A phenylalanine ring on an exposed helix marks the center of this site. The target is the transcription antitermination protein NusB from Deinococcus, and the binder is a 63-residue minibinder. Every structure and binding effect described here was computed; nothing was measured.

Target sequence: MSDQTRRQKNQPTGSRRNSREFAFRVIFEAEQGKQDMQDTFSRVLAASRQGDSEVYPELTPEAEQFAEDLALTFDRNKDGVDQALKMSITGWTFSQMPQTDVNVLRIAATEMIFFRTDPPVVIESAIRMARRFGSDESGRFVNSVLDKLAKGLQDGSVPRPVQTRDVEHSEGEEQ

Starting binder sequence: MIIKKIAKEILEYIENNDPTQDEVRSKIKKVAKENGLSASEYVELYLEVIERFQELRRRRRRQ

The two are predicted to dock like this:
Amino acid sequence: MSDQTRRQKNQPTGSRRNSREFAFRVIFEAEQGKQDMQDTFSRVLAASRQGDSEVYPELTPEAEQFAEDLALTFDRNKDGVDQALKMSITGWTFSQMPQTDVNVLRIAATEMIFFRTDPPVVIESAIRMARRFGSDESGRFVNSVLDKLAKGLQDGSVPRPVQTRDVEHSEGEEQ
Amino acid sequence: MIIKKIAKEILEYIENNDPTQDEVRSKIKKVAKENGLSASEYVELYLEVIERFQELRRRRRRQ
Repeated sequence: MSDQTRRQKNQPTGSRRNSREFAFRVIFEAEQGKQDMQDTFSRVLAASRQGDSEVYPELTPEAEQFAEDLALTFDRNKDGVDQALKMSITGWTFSQMPQTDVNVLRIAATEMIFFRTDPPVVIESAIRMARRFGSDESGRFVNSVLDKLAKGLQDGSVPRPVQTRDVEHSEGEEQ
Repeated sequence: MIIKKIAKEILEYIENNDPTQDEVRSKIKKVAKENGLSASEYVELYLEVIERFQELRRRRRRQ
């Protein structure tokens, strides 16, 4: 028995793009405020639902969960994600990069490493965010770094980070 | 609301002074500190100003 009447809640029409942008905003706020990632996600989600809905499309429950999974997976594995990115950046440090470029790379790398999303899908989304919140130069830089990361993960020259153990209820993988 | 008003003031500064991107970032940080913005408000201001700044730079390059 299929139920077509609950299309808004059960339809995966919330863009994964919107989820990635949401997660990007959350990690930016959490890093800026030196605040707990899960608390920041919950606060931003609540504010989004109560704010001007003309600007924020409503996320489906699946899109909300994907955004939370991205943000929390990055938070649990920040050192490993940042190390993998640093191995994929030539001649630069994070301190030399705009915070928005860093955070786009962090969300994209988290998805590529731990969610195993196909690299072209991740990279296209990351370039779009980098151009929107940075510059055209940001888009080209992000493309170069993530292309190198994808190749390094595939050929083993960038070891996949060991996932940091987490005893909380949130789950990013099966046991 | 208040963030949109502050963003408009920074954008007027940009139009009148033609700053570099690093100068824009510094201005955002300074104005945010002067107004006691929360982390959430800072991020909102930053993203709104930078997005608009890039649009303005693209228009000038097409001239």

The central ring is the target's Phe28. Near it lie two more target phenylalanines, Phe24 and Phe133, which make this a greasy patch. Polar groups border it: Glu29 and Gln32 on one side, and Arg131, Arg132 and Asp136 on the other.

The binder meets this surface mostly with its third helix. In the starting model, binder Leu47 sat among Phe24, Arg25, Phe28 and Phe133 of the target, with Tyr42, Val43 and Tyr46 also against Phe28. Further along, binder Glu51 formed a salt bridge with target Arg132, and binder Arg58 and Arg61 each formed one with target Asp136. From the second helix, binder Arg25 reached target Pro98.

Each trial below changed the parent, meaning the best design so far. A mutation was carried forward only if its design outscored the parent. Before reading each outcome, try to predict it from the old contacts and the new side chain.

**Trial 1: position 50**

The mutation was isoleucine 50 to methionine, on the third helix. In the parent, Ile50 lay against the target's Phe133.

The mutant was superior by the score and became the new parent. Met50 itself made only slight contact with target Arg132 and Phe133, while the neighboring binder Glu51 now also rested on Phe133. Methionine keeps the position nonpolar, but these contacts do not fully explain the predicted gain.

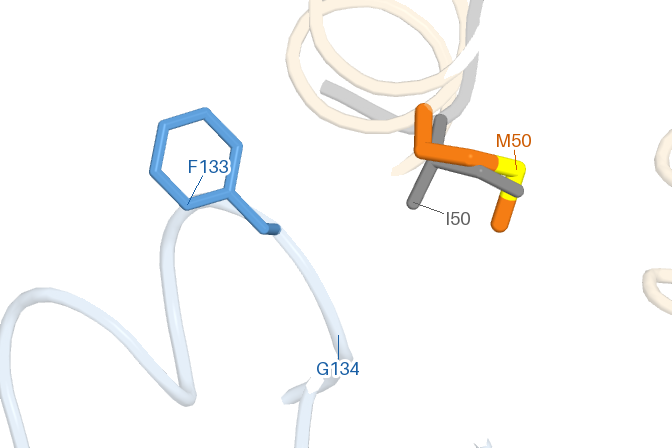
Isoleucine 50 to methionine, with the old side chain in gray, the new one in orange, and the target's Phe133 and Gly134 in blue. Here and below, any dashes link polar atoms that lie close in one sampled model; only those that persist from model to model count as bonds in the text.

**Trial 2: positions 7 and 44**

Two mutations were made together: alanine 7 to lysine, on the first helix, and glutamate 44 to glycine, on the third. Ala7 had no lasting contact with the target. Glu44 leaned on target Val55.

By the score, the pair was superior to the parent, and both mutations were kept. Neither new residue held a lasting contact with the target, so the interface does not explain the result. Nor can the gain be assigned to one mutation from this trial.

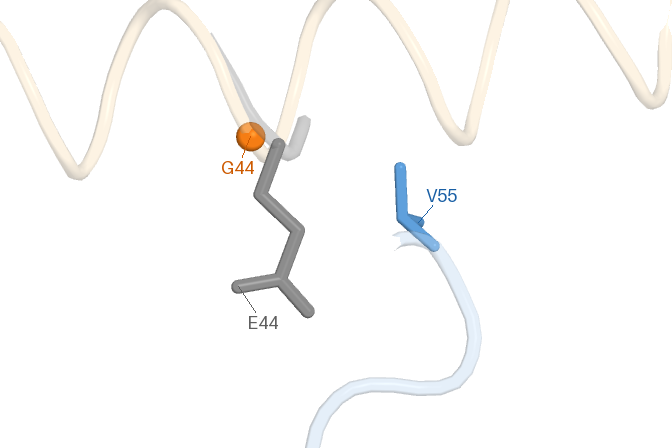
Glutamate 44 to glycine, shown with the target's Val55.

**Trial 3: position 58**

The mutation was arginine 58 to asparagine, near the end of the third helix. Arg58 hydrogen-bonded to the backbone of target Arg131 and formed a salt bridge with target Asp136, although it also sat close to the like charge of Arg131.

This design was inferior by the score, and the parent stayed. Asn58 kept no lasting contact with the target. The likely reason is that asparagine has no charge with which to pair with Asp136.

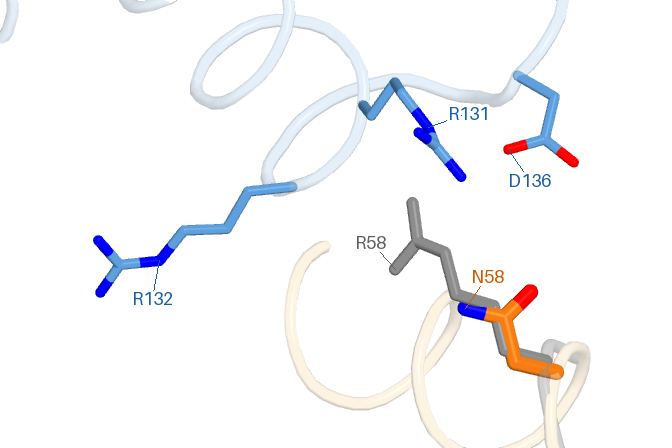
Arginine 58 to asparagine, shown with the target's Arg131, Arg132 and Asp136.

**Trial 4: position 43**

The mutation was valine 43 to alanine. Val43 faced the middle of the site, touching target Phe28, Glu29 and Gln32.

The mutant was far inferior by the score and was dropped. Ala43 still met Phe28 and Glu29 but no longer Gln32, and binder Ala39 lost its own contact with Gln32. Binder Glu48 gained a salt bridge with target Arg25 and a hydrogen bond to target Ser53, yet the prediction still fell sharply. Lost nonpolar bulk beside Phe28 is the probable cause.

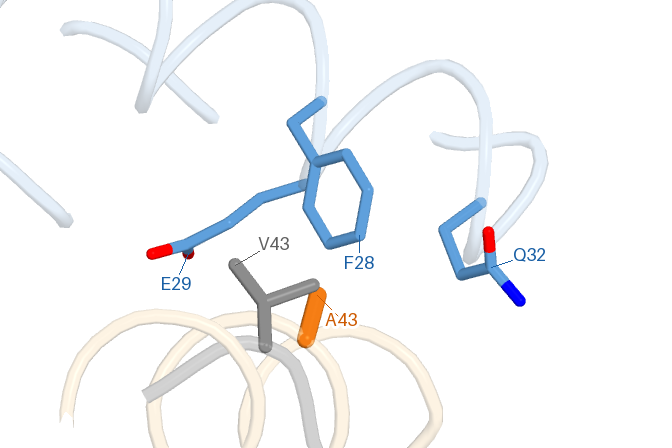
Valine 43 to alanine, shown with the target's Phe28, Glu29 and Gln32.

**Trial 5: position 42**

The mutation was tyrosine 42 to phenylalanine, which removes one hydroxyl and keeps the ring. In the parent, Tyr42 lay against target Gln32.

Phenylalanine proved superior by the score, and the design became the parent. Phe42 touched both Phe28 and Gln32 of the target. A less polar ring probably suits the aromatic surface of Phe28 better.

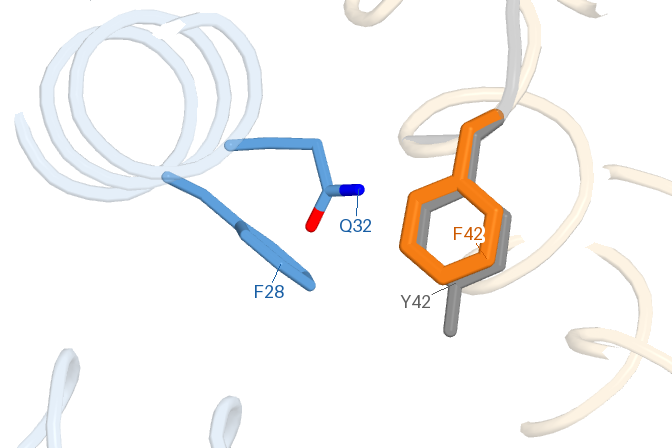
Tyrosine 42 to phenylalanine, shown with the target's Phe28 and Gln32.

**Trial 6: position 25**

The mutation was arginine 25 to tryptophan, on the binder's second helix. Arg25 rested against target Pro98, at the edge of the site.

By the score, the mutant was far inferior, so the parent was unchanged. Trp25 held no lasting contact with the target. Its bulky, rigid ring system may not fit where the long, flexible arginine did, though one lost contact hardly accounts for so large a predicted drop.

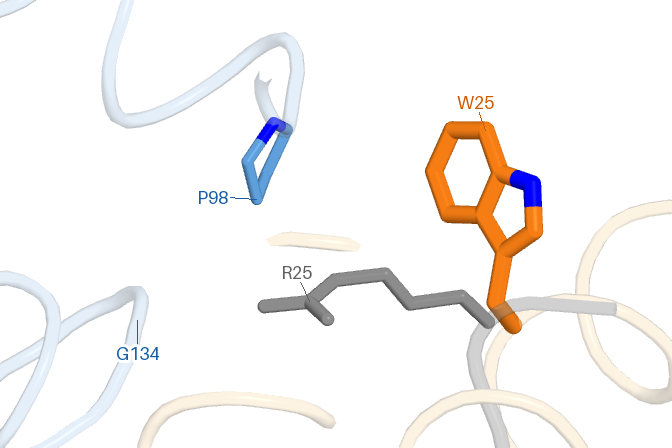
Arginine 25 to tryptophan, shown with the target's Pro98 and Gly134.

**Trial 7: position 44**

The mutation was glycine 44 to glutamate, which restored the starting residue in the current parent. Gly44 had no lasting contact with the target.

The two designs were level by the score, neither superior nor inferior, and the parent kept glycine. Glu44 again met target Val55 but sat near the like charge of target Glu54. The contact and the repulsion may roughly cancel. This also suggests that glycine 44 contributed little to the gain in trial 2, although the parent had changed since then.

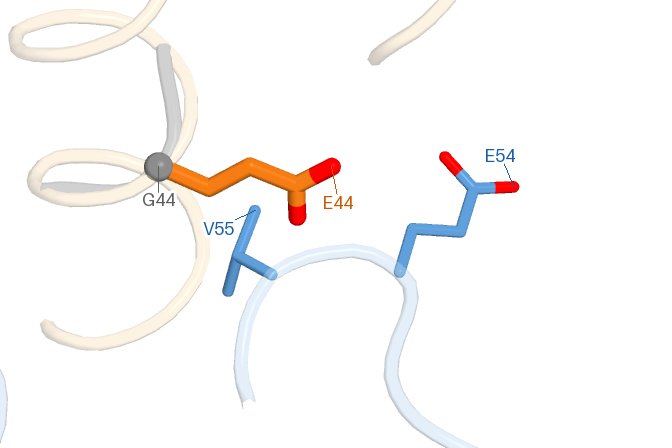
Glycine 44 to glutamate, shown with the target's Glu54 and Val55.

**Trial 8: positions 39 and 43**

Two mutations were made together: alanine 39 to leucine and valine 43 to glutamate. Ala39 lay against target Gln32, while Val43 touched Phe28, Glu29 and Gln32.

The double mutant was far inferior by the score and was not kept. The model did not place the binder reliably, so there are no new contacts to interpret. Glutamate puts a charge where a nonpolar side chain had met Phe28, a plausible source of trouble, but the share due to leucine 39 is unknown.

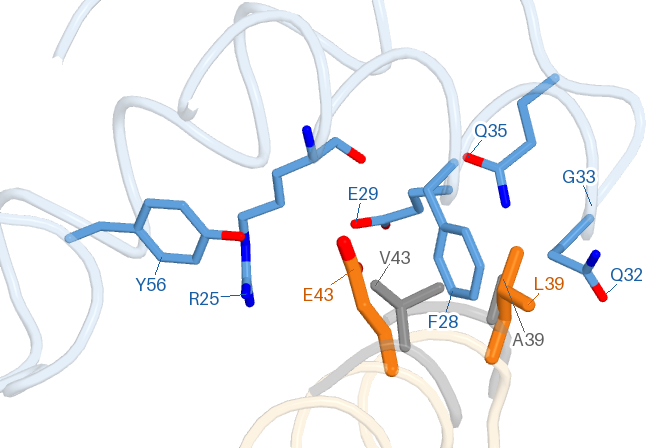
Valine 43 to glutamate and alanine 39 to leucine, shown with the target's Arg25, Phe28, Glu29, Gln32, Gly33, Gln35 and Tyr56.

**Trial 9: positions 21 and 58**

Glutamine 21 became serine, on the second helix, and arginine 58 became asparagine. Gln21 had only slight contact with target Gly134 and Ser135. Arg58 still held the backbone of Arg131 and the charge of Asp136.

The pair was inferior by the score, and the parent stayed. Ser21 grazed Ser135 alone, and Asn58 again had no lasting contact. Elsewhere, binder Met50 settled against Phe133, while Glu51 lost its packing against Arg132. The lost charge at position 58 is a likely contributor, given trial 3, but the effect of serine 21 was not isolated.

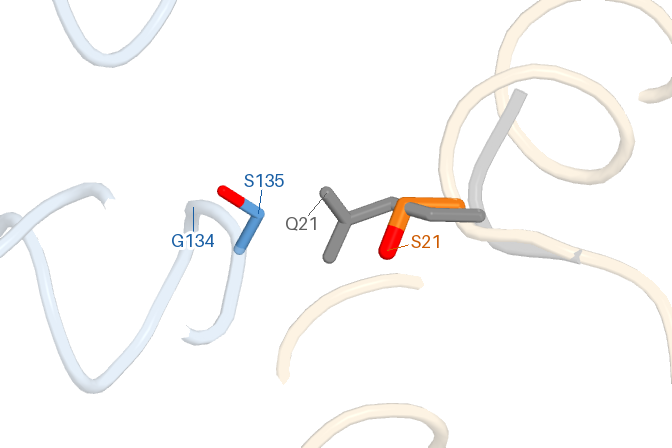
Glutamine 21 to serine, shown with the target's Gly134 and Ser135.

**Trial 10: positions 40, 54 and 57**

Three mutations came together on the third helix: serine 40 to histidine, glutamine 54 to asparagine, and arginine 57 to lysine. Ser40 had slight contact with target Glu29 and Arg43. Gln54 hydrogen-bonded to the backbone of Gly134 and lay against Gly134 and Ser135. Arg57 only grazed Ser135.

The triple mutant was superior by the score, and all three mutations were carried forward. His40 hydrogen-bonded to Glu29 and also met Tyr56. Asn54 hydrogen-bonded to the backbone of Arg131, Arg132 and Gly134, while Lys57 had no lasting contact. Binder Gln21, Met50 and Arg58 gained packing on Ser135, Phe133 and Arg131, respectively. The added polar contacts may underlie the predicted gain, but no single mutation can be credited.

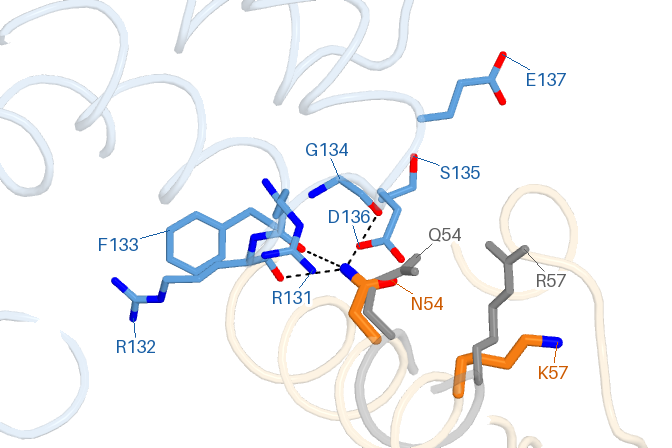
Glutamine 54 to asparagine and arginine 57 to lysine, shown with the target's Arg131, Arg132, Phe133, Gly134, Ser135, Asp136 and Glu137.

**Trial 11: positions 46 and 58**

Tyrosine 46 became asparagine, and arginine 58 became tyrosine. Tyr46 lay against target Phe28 and Thr100. Arg58 hydrogen-bonded to the backbone of Arg131, packed against that residue, and paired with Asp136.

The result was far inferior by the score, and the parent remained. Asn46 kept Phe28 but lost Thr100, and Tyr58 had no lasting contact. Binder Arg25 gained a hydrogen bond to Thr100, while Gln21 lost Ser135. Losing an aromatic ring at one position and a positive charge at the other probably both hurt, in unknown proportion.

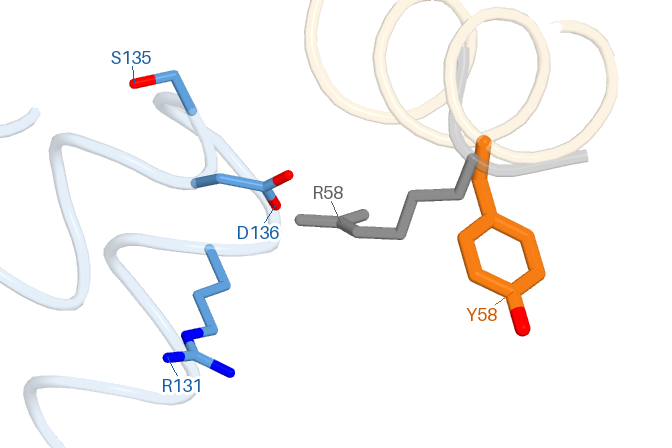
Arginine 58 to tyrosine, shown with the target's Arg131, Ser135 and Asp136.

**Trial 12: positions 21 and 39**

Glutamine 21 became arginine, and alanine 39 became leucine. Gln21 now hydrogen-bonded to the backbone of Gly134 and touched Ser135. Ala39 met Gln32.

This pair, too, was far inferior by the score, and neither mutation was kept. Arg21 preserved both of the old contacts, and Leu39 touched Glu29 as well as Gln32. Binder His40 also reached target Ala47. However, binder Arg25 lost Pro98, Phe42 lost Phe28, and Tyr46 lost Thr100. The larger leucine may have disturbed the fit, but the pair leaves that unproven.

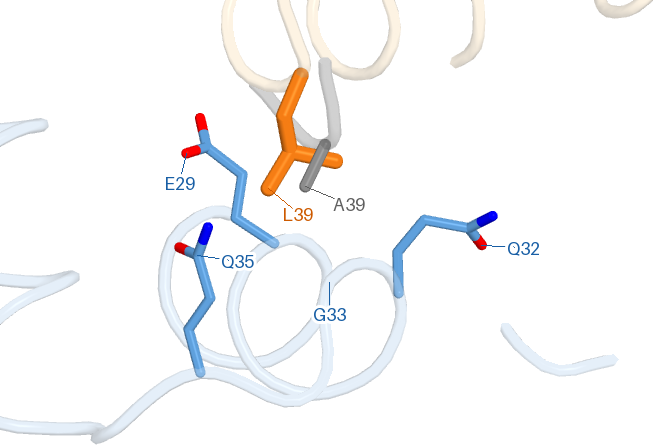
Alanine 39 to leucine, shown with the target's Glu29, Gln32, Gly33 and Gln35.

**Trial 13: positions 39 and 58**

Alanine 39 became tyrosine, and arginine 58 became histidine. Ala39 touched Gln32, and Arg58 held its contacts with Arg131 and Asp136.

The score put this design far inferior to the parent, which stayed in place. Tyr39 met Gln32 and Gly33, His58 only grazed Asp136, and binder Phe42 lost Phe28. Bulk at position 39 and weaker charge pairing at 58 are both plausible causes, and this trial cannot separate them.

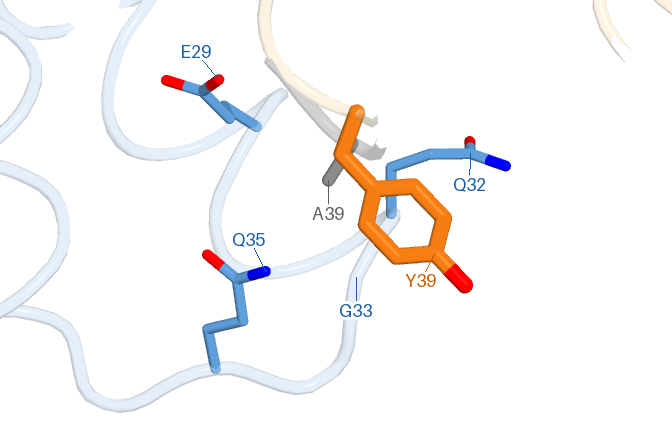
Alanine 39 to tyrosine, shown with the target's Glu29, Gln32, Gly33 and Gln35.

**Trial 14: position 43**

The mutation was valine 43 to aspartate. Val43 lay against target Phe28 and Glu29.

Aspartate was far inferior by the score, and the parent kept valine. The binder could not be placed with confidence, so its contacts cannot be read. The probable reason is the loss of a nonpolar side chain beside Phe28, which also fits the alanine and glutamate trials.

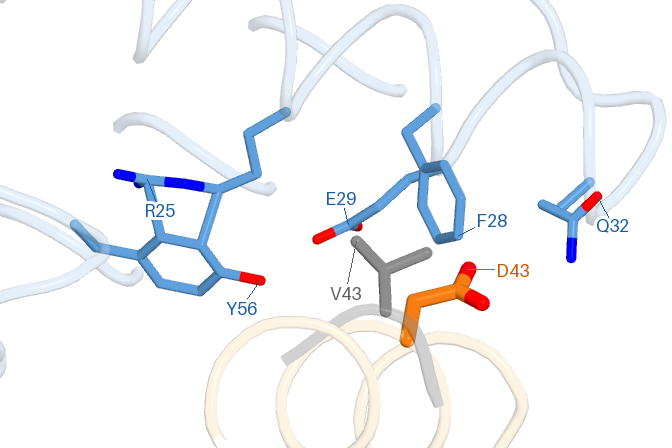
Valine 43 to aspartate, shown with the target's Arg25, Phe28, Glu29, Gln32 and Tyr56.

**Trial 15: position 39**

The mutation was alanine 39 to tyrosine, this time alone. Ala39 still rested on target Gln32.

On its own, the mutation was far inferior by the score, and alanine stayed. Tyr39 touched both Gln32 and Gly33, so the contacts alone do not explain the drop. Tyrosine may simply be too large for this position.

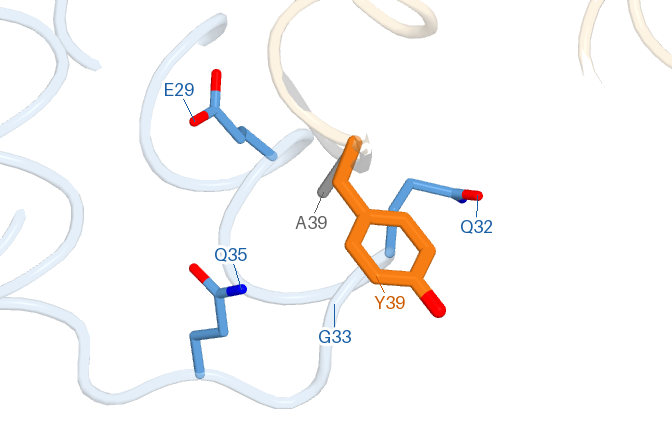
Alanine 39 to tyrosine, shown with the target's Glu29, Gln32, Gly33 and Gln35.

**Trial 16: position 47**

The mutation was leucine 47 to asparagine. Leu47 sat among target Phe24, Arg25, Phe28 and Phe133.

The mutant was far inferior by the score and was rejected. No reliable placement of the binder emerged. A polar side chain probably cannot replace leucine among three phenylalanines.

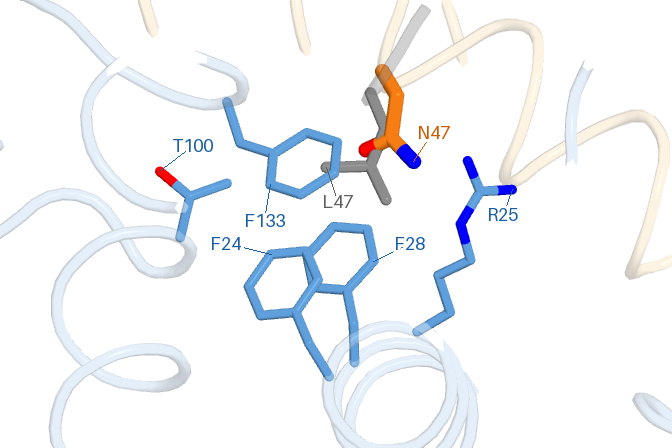
Leucine 47 to asparagine, shown with the target's Phe24, Arg25, Phe28, Thr100 and Phe133.

**The final design and what this target wants**

The best design was the parent set in trial 10. It was far superior to the starting design by the score, and its interface was modelled with confidence. It carries lysine 7, histidine 40, phenylalanine 42, glycine 44, methionine 50, asparagine 54 and lysine 57.

Final binder sequence: MIIKKIKKEILEYIENNDPTQDEVRSKIKKVAKENGLSAHEFVGLYLEVMERFNELKRRRRRQ

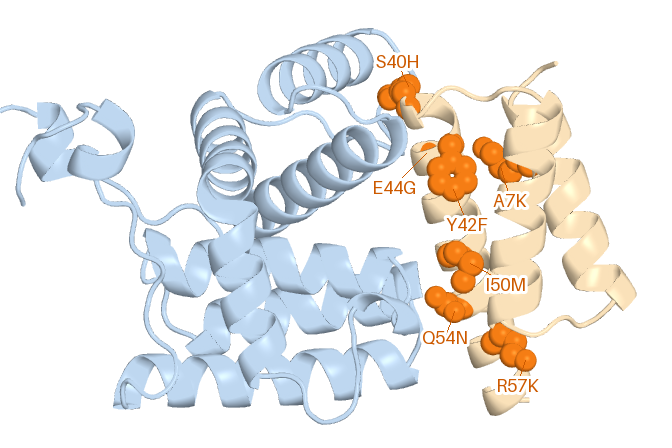
The whole final complex, with the target in pale blue, the binder in pale orange, and the side chains that differ from the start as orange spheres.

The predictions favor a nonpolar ridge on the third helix, facing Phe28 and its neighbors. Leucine suits position 47, and asparagine there was heavily penalized. Valine suits position 43, where alanine and aspartate each failed badly alone and glutamate failed in a pair. Phenylalanine was favored over tyrosine at 42, and methionine over isoleucine at 50. Tyrosine 46 looks worth keeping, though its replacement was tested only alongside another mutation.

Position 39 seems to need a small side chain. Tyrosine alone was strongly disfavored, and both pairs containing leucine also fell far behind. More contact there did not mean a better prediction.

At the polar end, arginine 58 is favored for its pairing with Asp136. Asparagine alone was worse, and designs with tyrosine or histidine there also lost, though each carried a second mutation. Glu51 and Arg61 make salt bridges with Arg132 and Asp136, but neither was tested. Histidine 40 and asparagine 54 offer hydrogen bonds to Glu29 and to the 131–134 backbone, with their separate value unknown.

On the second helix, arginine 25 should stay in preference to tryptophan. Position 44 appears tolerant, since glycine and glutamate scored alike. Overall, the predictions favor keeping the greasy center nonpolar, position 39 small, and the positive charge opposite Asp136.